The target is a fluoroacetyl-CoA-specific thioesterase-like domain-containing protein from Actinomycetota.

Target sequence: MGLTEGIERTDEFRVEGDLLTDVDGTLPLPVLSTPGMIGMMEWAATSLVRDELPPGHATVGFEVCIKHVGGALEGALCTVTAHLREVIEERKLRFDVEVKEGERTIGVGTHERRVIPVTG

Starting minibinder: QSKAFKEKISLYKKFFGPYDDIAGHEVKVRLVEEDGKYFFLLTVDGKDYEYEISESDYIKLATLFS

Every structure and binding outcome described here is computed rather than measured.

## Mutant 1: F16I and S66Q

When you put F16I and S66Q into the binder, predicted affinity rises sharply. In the first helix, Ile16 keeps phenylalanine's contacts with target Thr34 and Pro35 but gives up Ile38, while binder Asp20 gains hydrogen bonds to target Thr34. The terminal Gln66 makes no lasting contact, so a better fit at position 16 is the likelier cause, though neither substitution is isolated. Both carry forward.

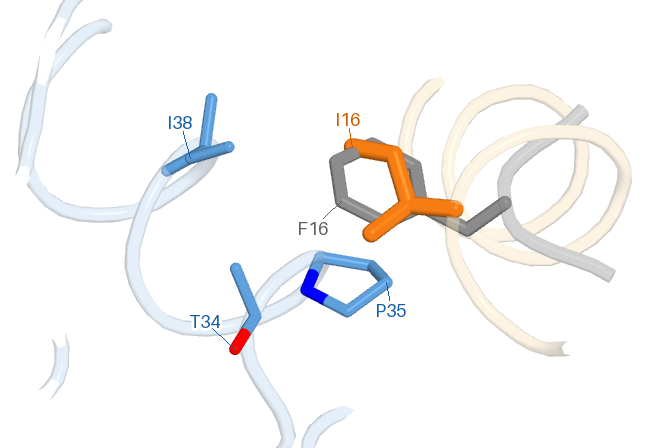
F16I beside target Thr34, Pro35 and Ile38, with the old side chain gray, the new one orange and target residues blue. Dashes in these pictures mark polar contacts in a single prediction; the text follows the consensus of the predictions, so the two can differ.

## Mutant 2: Y12L and K13Q

Were the binder to take on Y12L and K13Q, the predicted result would be a loss of binding. Leu12 still rests against target Pro35 and Ile38 but lacks tyrosine's hydrogen bond to Glu42. Gln13 drops lysine's hydrogen bonds to the target backbone at Asp18 and Leu20. Packing alone seems insufficient here, and neither is kept.

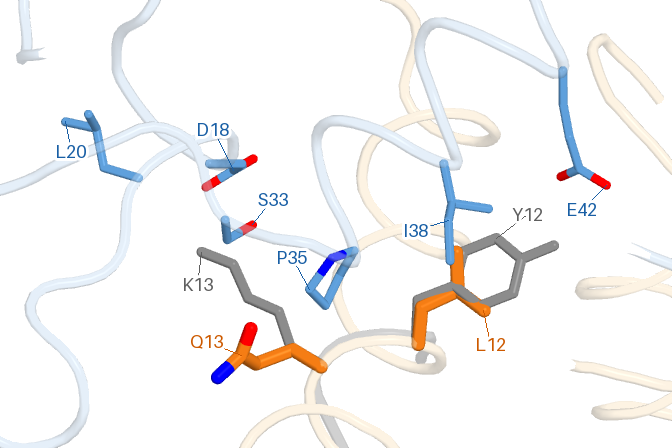
Y12L and K13Q near target Asp18, Leu20, Pro35, Ile38 and Glu42.

## Mutant 3: Y38F and F65P

After Y38F and F65P, the binder shows a computed gain in affinity over the best design so far. Position 38 has no stable target contact either way. Pro65 leaves target Trp43 and only grazes Arg50, while binder Phe5 reaches Trp43 and binder Arg30 forms a salt bridge with target Glu63. The benefit may therefore be indirect. Both carry forward.

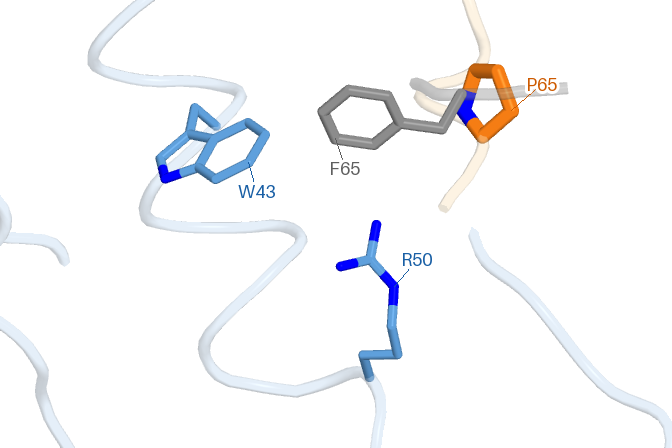
F65P with target Trp43 and Arg50.

## Mutant 4: E26K and T63S

For E26K and T63S, the modelled consequence is a large loss of binding, and the mutant cannot be placed reliably. Glu26 normally lies against target Lys67, so a lysine there could be repelled. Thr63 only brushes target Val60 and Arg113, making it the weaker suspect. Both are dropped.

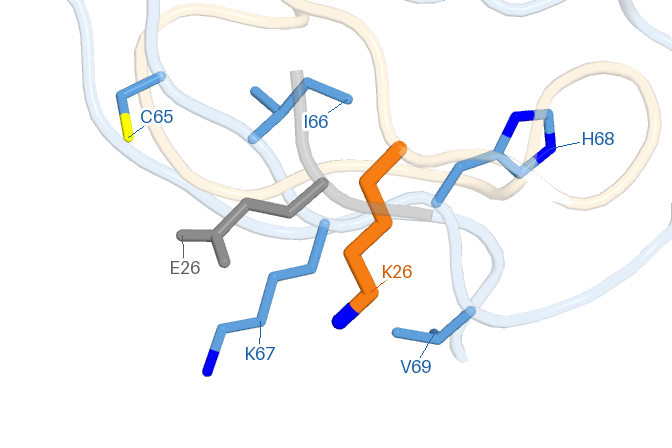
E26K laid onto the earlier design's pose, alongside target Cys65 through Val69.

## Mutant 5: Q66D

The Q66D form of the binder is predicted to grip the target about as tightly as the best design so far. Either residue merely skims target Arg50, so the added negative charge apparently finds no firm partner. Gln66 stays.

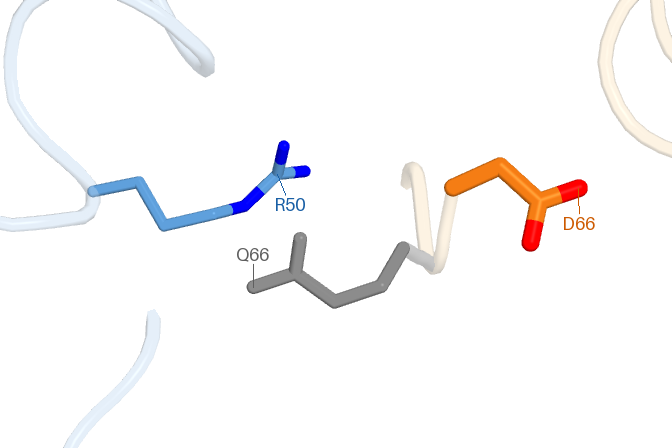
Q66D near target Arg50.

## Mutant 6: D21V and L31V

When you put in D21V and L31V, expected affinity falls. Position 21 makes only glancing contacts before and after, and Val31 retains the backbone hydrogen bond to target Phe62. However, binder Val29 loses its packing on target Val64, and binder Arg30 its salt bridge, suggesting a less well seated strand. Neither is kept.

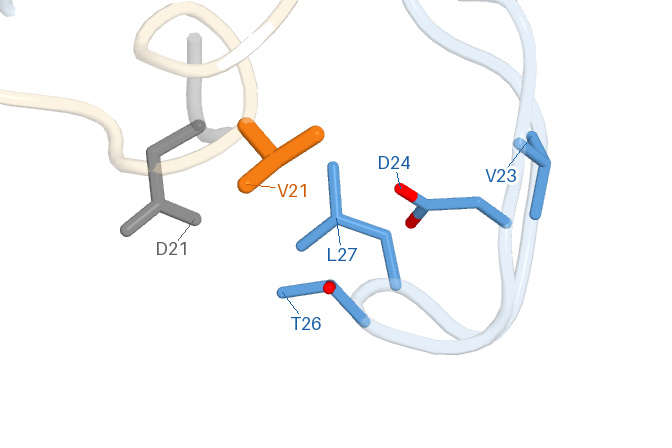
D21V near target Val23, Asp24, Thr26 and Leu27.

## Mutant 7: K28W

Were the binder to take on K28W, predicted binding would drop steeply, with no trustworthy model of the complex. Lys28 lies across target Glu63 and Cys65 and forms a salt bridge with the glutamate. A bulky, neutral indole cannot supply that charge and may crowd the paired strands. Lys28 stays.

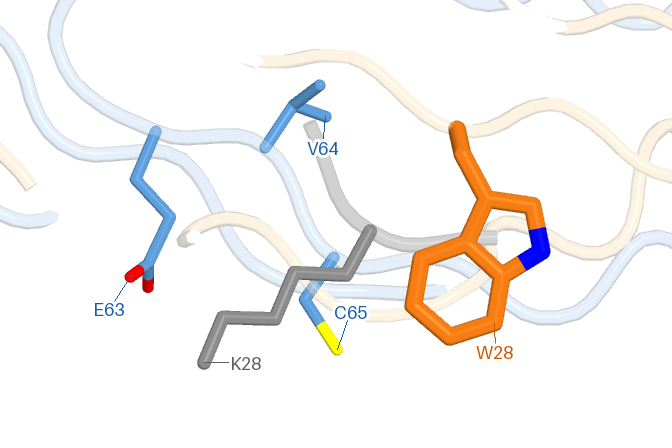
K28W superimposed on the earlier design's pose, with target Glu63, Val64 and Cys65.

## Mutant 8: D20T and H25N

After D20T and H25N, the binder shows a large computed loss in affinity, and its placement becomes uncertain. Both original residues hydrogen-bond to target Thr34, and binder His25 also lies against target His68 and pairs with its backbone. Either substitution could unsettle this junction of loop and strand. Both are dropped.

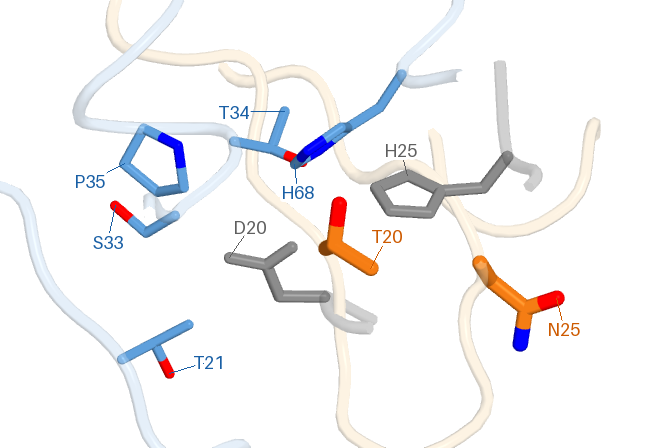
D20T and H25N laid onto the earlier design's pose, near target Thr21, Thr34 and His68.

## Mutant 9: A23R

For A23R, the predicted consequence is weaker binding. Ala23 nestles against target His68, Val69 and Gly70, whereas arginine only grazes His68, and binder Ile16 and Asp20 lose contacts with target Thr34. The long, charged side chain probably fits this turn poorly. Ala23 stays.

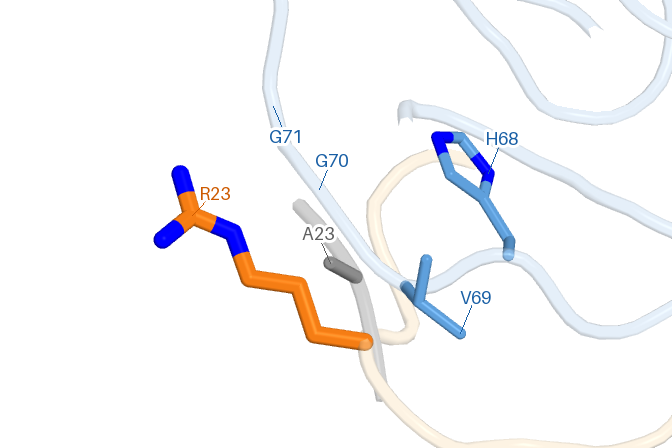
A23R beside target His68 through Gly71.

## Mutant 10: F5L and L61F

The form carrying F5L and L61F is modelled to grip far less tightly. Phe5 spans target Phe13, Leu19, Gly39 and Trp43, but leucine reaches only Gly39. Position 61 remains marginal to the interface, so losing the aromatic ring from this hydrophobic patch is the likelier cause. Neither is kept.

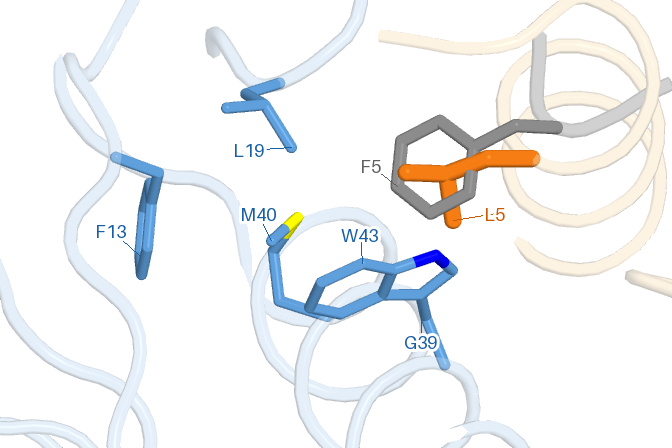
F5L among target Phe13, Leu19, Gly39, Met40 and Trp43.

## Mutant 11: Q1N and V27M

When you put in Q1N and V27M, predicted affinity roughly holds. Asn1 loses contact with target Phe13, and Met27 keeps its backbone bond to target Ile66 but no longer packs against it. Binder His25 loses its contacts with target His68, while a new salt bridge from binder Lys13 to target Asp22 may compensate. Neither carries forward.

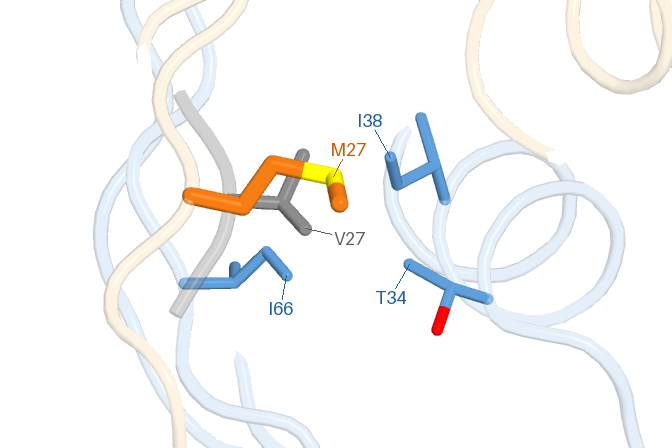
V27M with target Thr34, Ile38 and Ile66.

## Mutant 12: I16L and G24Y

Were the binder to adopt I16L and G24Y, the expected result would be weaker binding. Leu16 touches target Pro35 but loses Thr34, from which binder Asp20 also withdraws. Tyr24 keeps the backbone bond to target His68 and adds contact with Val69. Isoleucine's shape or glycine's flexibility may matter more than that extra contact. Both substitutions are dropped.

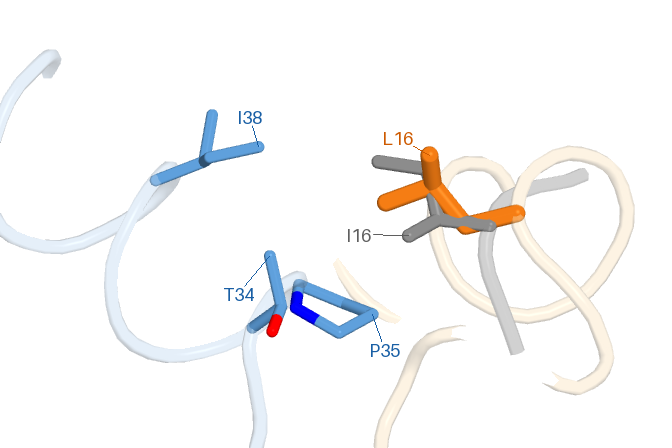
I16L beside target Thr34, Pro35 and Ile38.

## Mutant 13: E26S and V29W

After E26S and V29W, computed affinity is far below that of the best design so far. Ser26 still meets target Lys67, but without a complementary charge. Trp29 spreads over target Gly61 through Val64, where valine touches only Val64, yet binder Ala62 and Leu64 lose hydrogen bonds to target Arg113 and Arg50. The bulk may displace the binder's tail. Neither is kept.

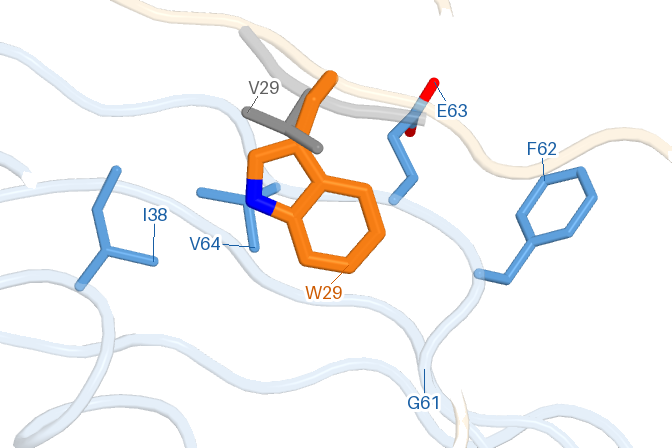
V29W with target Ile38 and Gly61 through Val64.

## Mutant 14: A23M and V32M

For A23M and V32M, the modelled consequence is a loss of binding. Met23 retains target Val69 and Gly70 but loses His68, and Met32 gives up valine's faint contact with target Phe62. Polar links to target Glu63, Arg113 and Arg50 also disappear, for reasons the local contacts leave unclear. Both are dropped.

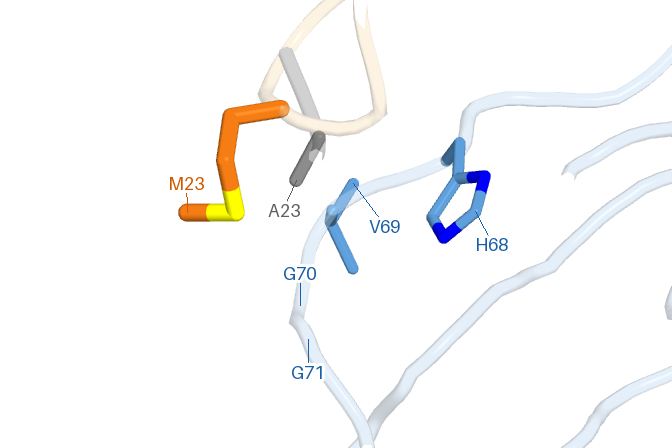
A23M beside target His68 through Gly71.

## Mutant 15: A62W and Q66E

The form carrying A62W and Q66E is predicted to hold the target much less tightly. Trp62 keeps the backbone bond to target Gly61 and leans on Val60, but loses the bond to Arg113. Nearby, binder Leu64 releases target Trp43 and Arg50. Glu66 has no lasting contact, and aspartate is tolerated there, which points toward tryptophan's size. Neither is kept.

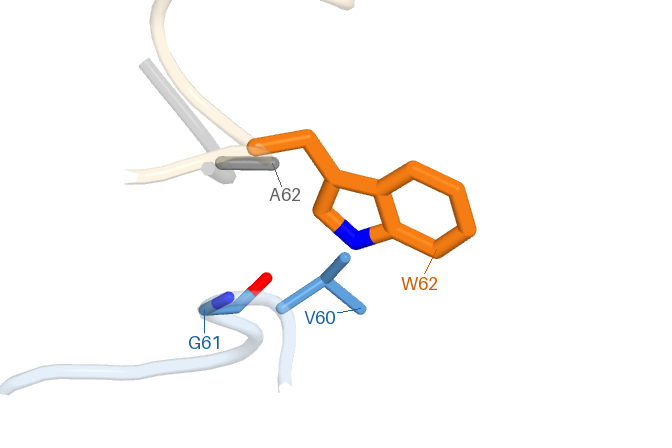
A62W with target Val60 and Gly61.

## Mutant 16: I16M and R30E

When you put in I16M and R30E, expected affinity falls sharply. Glu30 replaces arginine's salt bridge to target Glu63 with two neighboring negative charges, a plausible source of the loss. Met16 adds contact with target Ile38, as the starting phenylalanine has, and the adjacent binder loop shifts its bonds, so it may contribute too. Both are dropped.

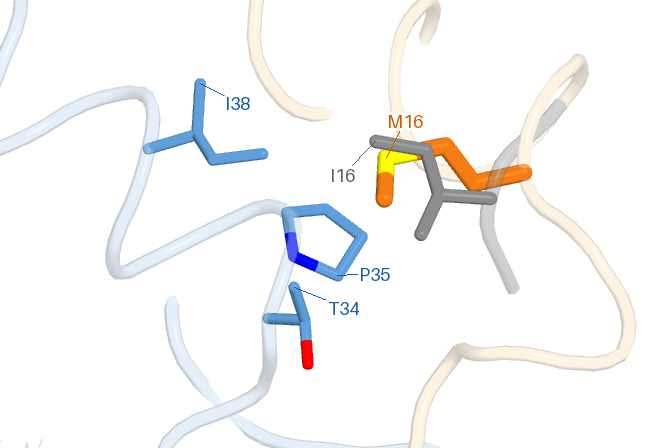
I16M beside target Thr34, Pro35 and Ile38.

## Mutant 17: D20A

Were the binder to take on D20A, the predicted result would be improved binding. Alanine gives up aspartate's hydrogen bonds to target Thr34 and only brushes Thr34 and Pro35, while binder Asp21 gains a hydrogen bond and packing with target Thr21. Removing a negative charge near target Asp22 may also help. Asp20's bonds thus appear dispensable, so their loss alone is unlikely to explain mutants 8, 9, 12 or 16. D20A is kept.

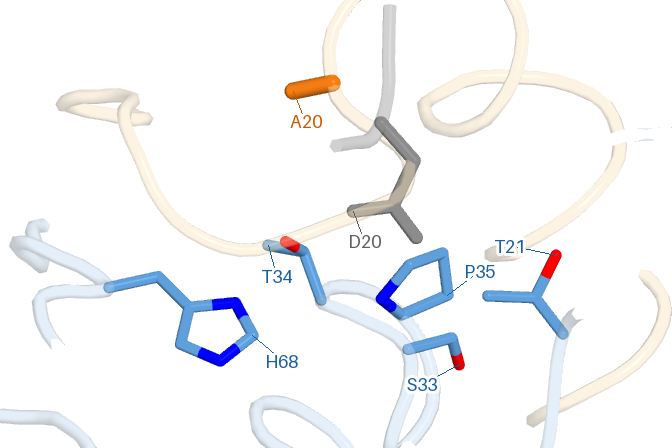
D20A near target Thr21, Ser33, Thr34, Pro35 and His68.

## The resulting design and what the target wants

The best design overall carries F16I, D20A, Y38F, F65P and S66Q, and is predicted to bind far better than the starting minibinder.

Final sequence: QSKAFKEKISLYKKFIGPYADIAGHEVKVRLVEEDGKFFFLLTVDGKDYEYEISESDYIKLATLPQ

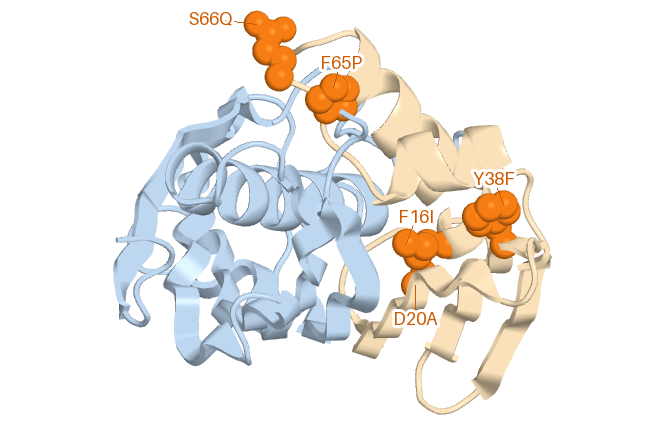
The whole final complex, with the target pale blue, the binder pale orange and side chains that differ from the start as orange spheres.

The predictions favor a binder strand, residues 24 to 31, whose backbone pairs with target Phe62 through His68. Its charges should complement the target's, with binder Lys28 and Arg30 near target Glu63 and binder Glu26 beside target Lys67. Of these, only Lys28 is tested alone.

On the binder's first helix, they favor aromatic Phe5 in the patch around target Phe13 and Trp43, Tyr12 bonding to target Glu42, Lys13 bonding to the target backbone, and branched Ile16 against target Pro35. These preferences are inferred from paired substitutions.

In the binder's loop, alanine is favored at positions 20 and 23, while terminal position 66 accepts glutamine or aspartate. The predictions argue against charge reversals along the strand, long side chains at binder position 23, and tryptophan at 28, 29 or 62, where the two backbones run close together.